Student: The target is small ribosomal subunit protein uS17 from a Candidatus Helarchaeota archaeon.

Target sequence: MVRDIGFEVEAPRKECDDPHCPFHGTLPLRGRIFNGIVIRQRMSDACVVRRDFLRYIPKYNRYERQHSNINCHVSPCIEISAGDAVKIAECRPISKTISFAVVELIESE

Starting nanobody sequence: QVQLVESGGALVQPGGSLRLSCAASGFTIRRKYLRWYRQAPGKEREWVAGMYEEYGMISYEDSVKGRFTISRDDARNTVYLQMNSLKPEDTAVYYCNVHSRRNYWGQGTQVTVSS

Tutor: All the structures and binding effects we discuss are computed predictions, and none has been measured.

Student: Numbering sequentially along each chain, what does Ser59Gly do in the binder's CDR2?

Tutor: This candidate ranks better and becomes the running best. Ser59 only grazes target Ile39 and Arg50, and glycine only grazes Ile37. The larger changes lie elsewhere: binder Tyr33 trades its packing against target Glu107 and Ser108 for Ile37 and Gly83, and hydrogen-bonds to the Gly83 backbone, while binder Tyr52 leaves Ile37. Removing the side chain may let the binder settle differently.

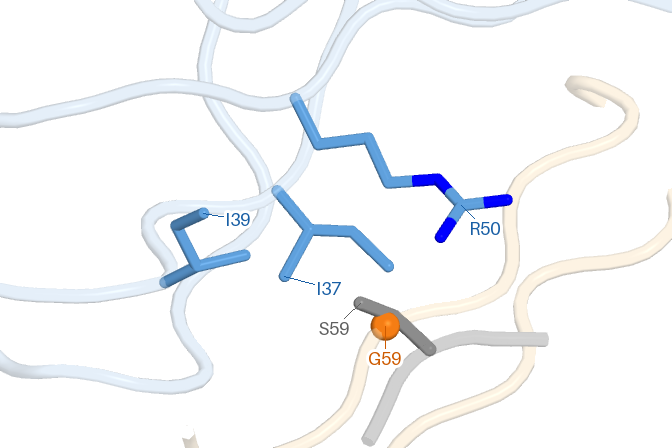
Ser59Gly near target Ile37, Ile39 and Arg50, with the old side chain in gray, the new residue in orange and target residues in blue. These views use one predicted model apiece and draw its polar contacts as dashes; some don't hold up in repeat predictions, and the text doesn't count them.

Student: What about Tyr52Asn, also in CDR2?

Tutor: Predicted binding is weaker, so Tyr52 stays. Its ring rests against target Ile106 and Ser108. Asparagine instead makes a hydrogen bond to Ser108, and binder Met57 gains contact with target Ala85. A small polar group apparently cannot make up for the lost aromatic surface.

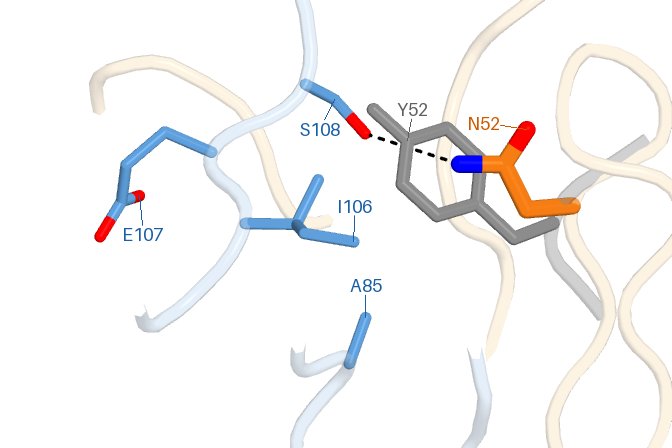
Tyr52Asn with target Ala85, Ile106, Glu107 and Ser108.

Student: And Met57His in the same loop?

Tutor: It ranks far worse than the running best. Met57 lies along the target strand at Asn35, Gly36 and Ile37. Histidine keeps those contacts, adds target Arg51 and Asp52, and hydrogen-bonds to the backbones of Asn35 and Asp52. The added contacts don't explain the drop, though a rigid, polar ring may suit this spot less than a flexible, nonpolar chain.

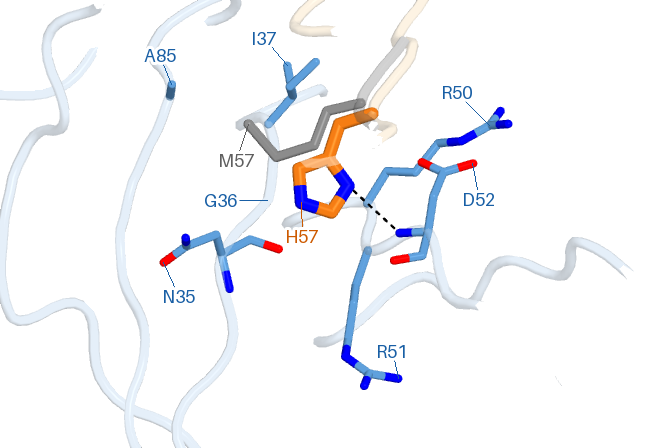
Met57His with target Asn35, Gly36, Ile37, Arg50, Arg51, Asp52 and Ala85.

Student: How does Met57Trp compare?

Tutor: It is inferior to the running best by the score, so Met57 remains. Tryptophan meets the same target residues, Asn35, Gly36 and Ile37, and its bulk brings no new partner. With both rings losing, I infer that methionine's flexibility helps it fit the strand.

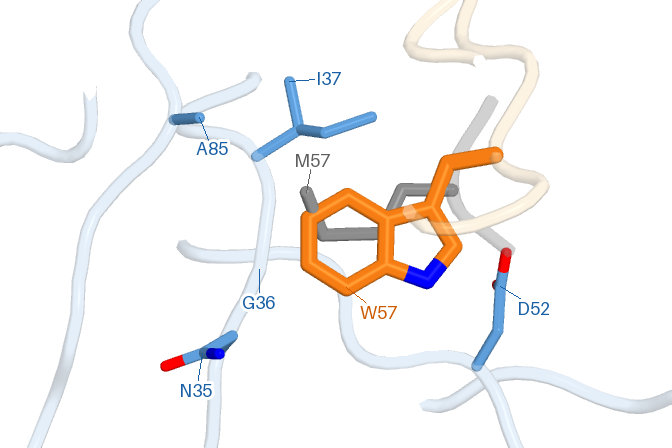
Met57Trp with target Asn35, Gly36, Ile37, Asp52 and Ala85.

Student: What happens with Arg101Tyr in CDR3?

Tutor: Predicted binding is about the same, and the swap is not kept. Either side chain only brushes target Glu107 and Ser108. Arginine's charge might seem useful near a glutamate, but it forms no salt bridge here.

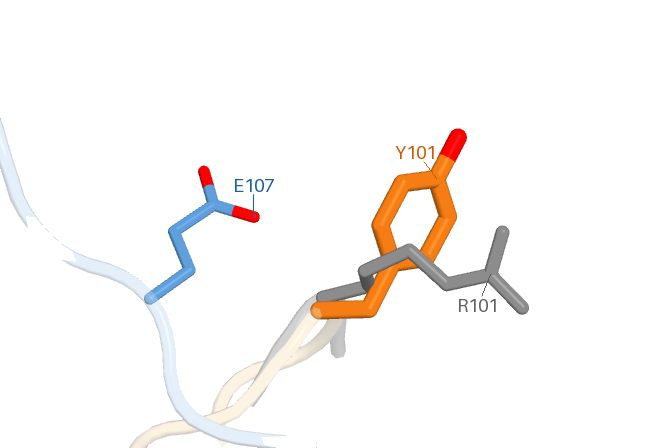
Arg101Tyr beside target Glu107.

Student: And Arg31Lys in CDR1?

Tutor: It ranks about level, leaving the running best unchanged. Arg31 forms a salt bridge with target Glu109 in the starting model, but in the running best it merely skims Ser108. Lysine does likewise and preserves the charge.

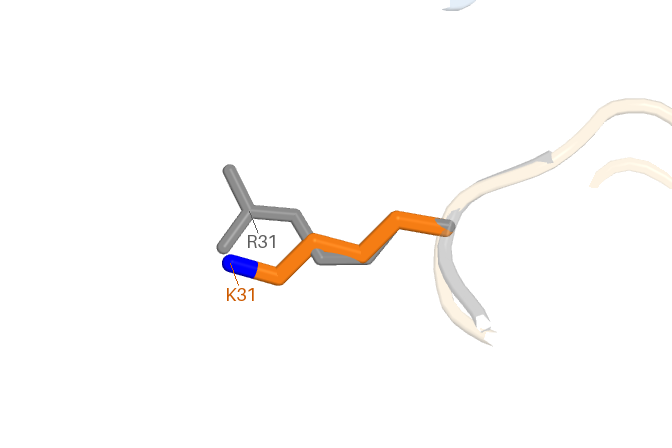
Arg31Lys, with no target residue close enough to be drawn.

Student: What does Tyr33Lys + His99Tyr do?

Tutor: The pair is predicted to destabilize the complex severely and is dropped. In the running best, CDR1's Tyr33 covers target Ile37, Gly83 and Ala85 and hydrogen-bonds to the Gly83 backbone, while the backbone of CDR3's His99 bonds to target Ser108. The candidate cannot be placed reliably, so its contacts are unknown. Lysine's charge may be unwelcome on that largely nonpolar patch, but either swap could be responsible.

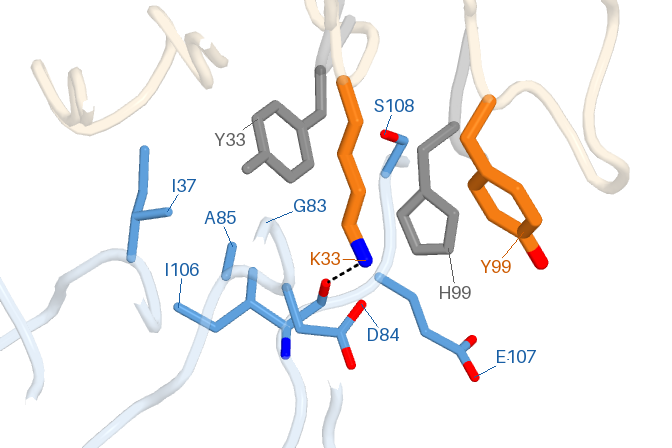
Tyr33Lys + His99Tyr with target Ile37, Gly83, Asp84, Ala85, Ile106, Glu107 and Ser108.

Student: How about Lys32Arg + Tyr33Thr, both in CDR1?

Tutor: This is computed to be strongly unfavorable, and the running best stands. Lys32 has only glancing contact with target Ser108 and Glu109, and arginine keeps its charge. Threonine is shorter and more polar than tyrosine and might leave the Ile37 and Ala85 patch uncovered. With two swaps and no dependable model of the complex, that remains a guess.

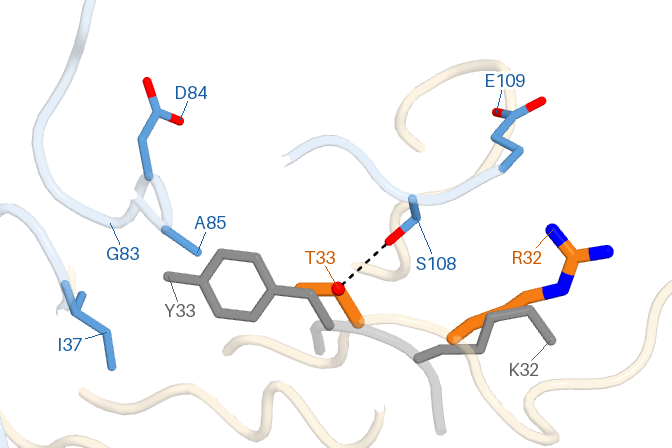
Lys32Arg + Tyr33Thr with target Ile37, Gly83, Asp84, Ala85, Ser108 and Glu109.

Student: What comes of Gly50Phe in CDR2?

Tutor: It ranks far worse, so Gly50 stays. The glycine just touches target Ile37, and with phenylalanine the prediction settles on no convincing arrangement. A light contact need not mean spare room: the ring may crowd the target or the binder's own neighboring side chains.

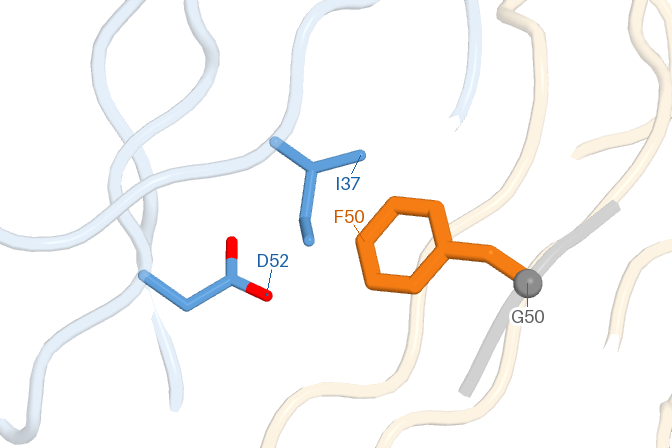
Gly50Phe with target Ile37 and Asp52.

Student: And Arg35Tyr in the binder's CDR1?

Tutor: Predicted binding is much weaker, and the swap is discarded. Arg35 forms a salt bridge with target Asp84 and a hydrogen bond to the Gly83 backbone. Tyrosine has no positive charge to pair with the aspartate, and the candidate's placement is uncertain. As this is a single swap, it points to Arg35 as an anchor.

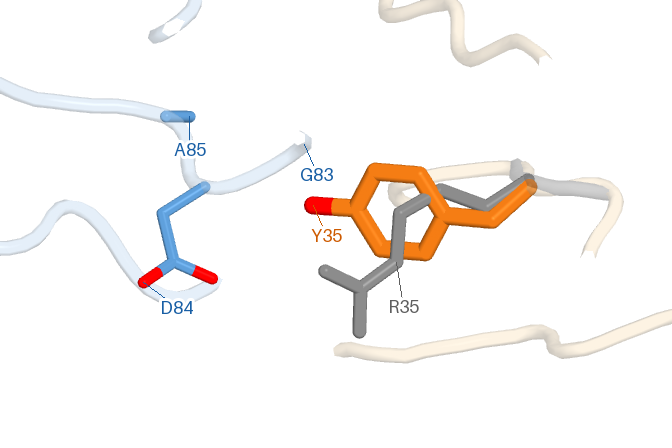
Arg35Tyr, laid onto the earlier design's pose, with target Gly83, Asp84 and Ala85.

Student: What does Ile58Tyr do in CDR2?

Tutor: It is predicted to stabilize the complex, and the running best now carries Ser59Gly + Ile58Tyr. Both isoleucine and tyrosine hydrogen-bond through their backbone to target Arg50 and Asp52, so the contacts don't explain the gain. Perhaps the side chain helps hold that backbone in position.

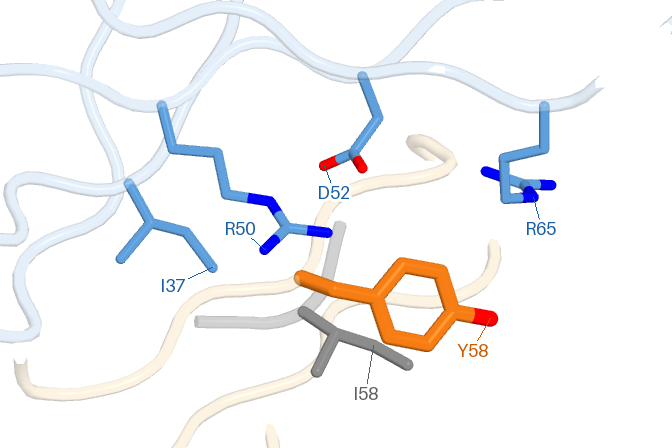
Ile58Tyr with target Ile37, Arg50, Asp52 and Arg65.

Student: And Tyr58Ala at that position?

Tutor: By the score it is far inferior, so Tyr58 is retained. Alanine keeps the backbone bond to target Arg50 but loses the one to Asp52. Isoleucine and tyrosine both favor extended backbones more than alanine does, which suggests that a bulky side chain supports the shape needed for both bonds.

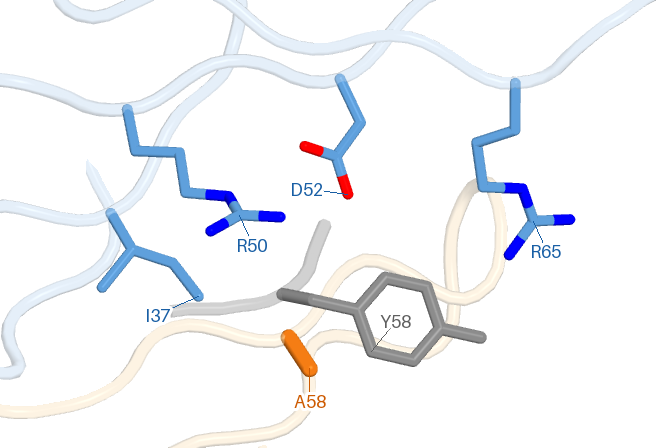
Tyr58Ala with target Ile37, Arg50, Asp52 and Arg65.

Student: How does Lys32Asp + Arg35Leu fare?

Tutor: It is computed to be very unfavorable and is set aside, with no trustworthy binding geometry. Leucine cannot reproduce Arg35's bonds to target Asp84 and Gly83. Aspartate also puts a negative charge where Lys32 brushes target Ser108 and the acidic Glu109. The result agrees with Arg35Tyr, but either swap may contribute.

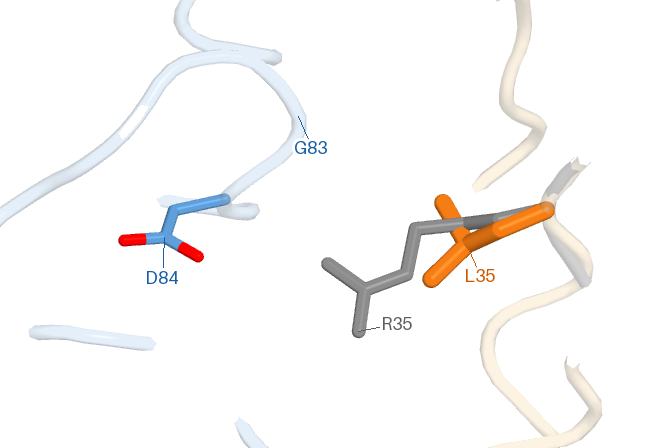
Arg35Leu, laid onto the earlier design's pose, with target Gly83 and Asp84.

Student: What about Tyr33Leu + Tyr52Phe?

Tutor: Predicted binding is stronger, and both swaps join the running best. Leu33 only lightly touches target Ile37, Gly83, Ala85 and Ser108, giving up tyrosine's close packing and its hydrogen bonds to Gly83 and Ser108. Phe52 rests against Ser108 as Tyr52 did. Elsewhere, binder Arg35 now presses against Gly83, and binder Lys65 gains a hydrogen bond to target His67.

Student: How does that fit the earlier swaps at those positions?

Tutor: Tyrosine is evidently dispensable at 33, where nonpolar leucine may suit the patch better than lysine or threonine. At 52, phenylalanine keeps the ring that asparagine lacks. The pair may let neighboring residues seat more snugly, but neither swap can take the credit alone.

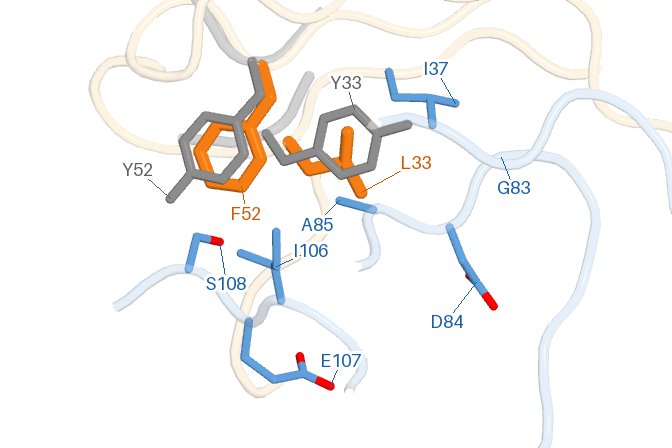
Tyr33Leu + Tyr52Phe with target Ile37, Gly83, Asp84, Ala85, Ile106, Glu107 and Ser108.

Student: What is the effect of Arg30Ser + Glu54Ala?

Tutor: The candidate is essentially neutral by the score and is not adopted. Neither position 30 in CDR1 nor 54 in CDR2 holds a lasting contact with the target, before or after. Binder Phe52 picks up target Ile106, without a clear benefit.

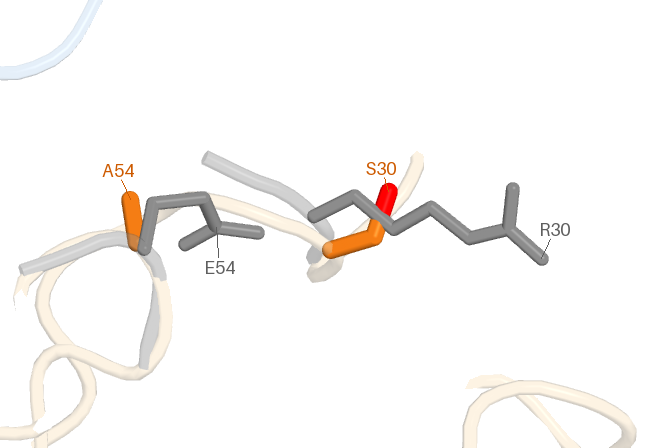
Arg30Ser + Glu54Ala, with no target residue near enough to be drawn.

Student: And Arg35Phe + Ser100Thr?

Tutor: This ranks far worse, and the running best holds. Ser100 in CDR3 only skims target Glu107, Ser108 and Glu109, and threonine adds just a methyl group. Phenylalanine can make neither Arg35's salt bridge to Asp84 nor its side-chain bond to Gly83. The modelled placement is unreliable, as with the other Arg35 replacements, so I suspect the lost arginine, although this pair doesn't isolate it.

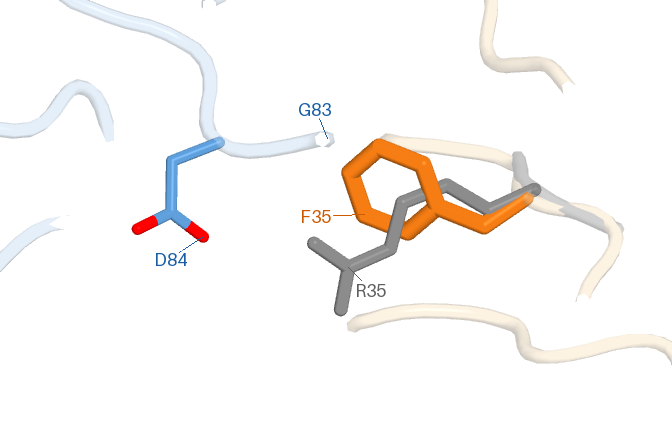
Arg35Phe, laid onto the earlier design's pose, with target Gly83 and Asp84.

Student: What happens with Tyr55Leu + Gly56Asn in CDR2?

Tutor: Predicted binding hardly changes, so neither is carried forward. Tyr55 sits against target Asn35 and Ile106, whereas leucine only just reaches Ile106. Gly56 grazes target Asp52, and asparagine extends that light contact to Phe53 and Arg65. Either these contacts matter little or the two swaps offset each other.

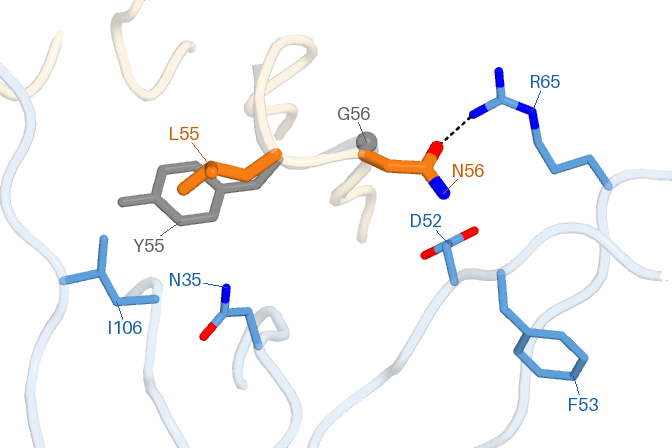
Tyr55Leu + Gly56Asn with target Asn35, Asp52, Phe53, Arg65 and Ile106.

Student: And His99Glu in CDR3?

Tutor: It ranks about the same, and His99 stays. Histidine hydrogen-bonds to target Glu107 and, through its own backbone, to Ser108. Glutamate keeps the latter bond and adds one to the Ser108 backbone, but only leans against Glu107. Binder Lys32 gains packing with Ser108, and Leu33 and Ser100 gain hydrogen bonds to Ser108 and Glu109, respectively. Placing a negative charge beside the target's acidic tail may cancel those gains.

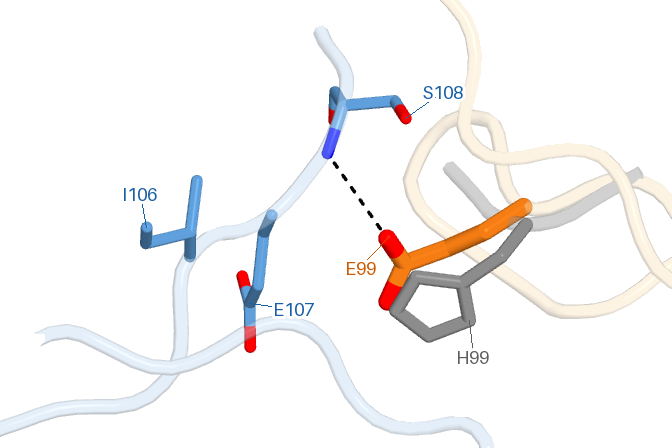
His99Glu with target Ile106, Glu107 and Ser108.

Student: Which design comes out best overall?

Tutor: The one carrying Tyr33Leu + Tyr52Phe + Ile58Tyr + Ser59Gly. It ranks far better than the start, though its predicted interface is only moderately confident.

Final sequence: QVQLVESGGALVQPGGSLRLSCAASGFTIRRKLLRWYRQAPGKEREWVAGMFEEYGMYGYEDSVKGRFTISRDDARNTVYLQMNSLKPEDTAVYYCNVHSRRNYWGQGTQVTVSS

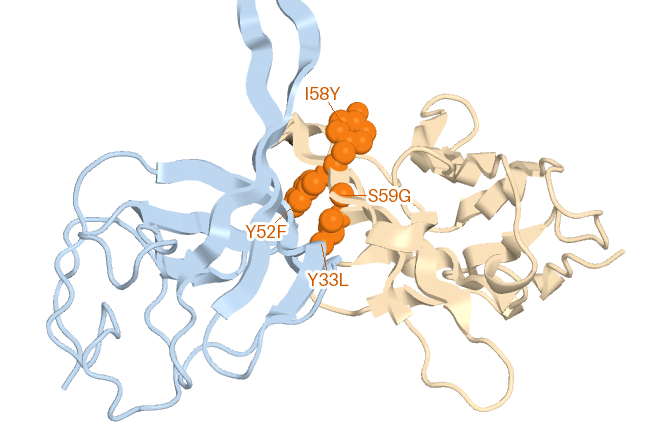
The whole final complex, with the target in pale blue, the binder in pale orange and the side chains that differ from the start as orange spheres.

Student: So what does this target want from a binder?

Tutor: The predictions favor arginine at binder position 35, engaging target Asp84 and the Gly83 backbone. Along the target's strands, they favor flexible methionine at 57 against Asn35, Gly36 and Ile37, and a bulky residue at 58, tyrosine being the best tried, whose backbone bonds to Arg50 and Asp52. Glycine is preferred at 50 and 59. An aromatic ring suits 52, beside target Ser108, and leucine at 33 does well together with Phe52.

The final model also has framework Trp47 against target Ile37, Ile39, Ala82 and Gly83, binder Asp62 paired with target Arg40, and binder Lys65 bonded to target His67, though no swap tests these. Binder Lys32 and His99 meet the target's tail from Glu107 to Glu109, while the swaps at 31 and 101 change little.

The predictions argue against removing Arg35, putting a large side chain at 50, using rings at 57, or shrinking 52 or 58, and less certainly against lysine or threonine at 33. Extra hydrogen bonds alone are no assurance of stronger predicted binding.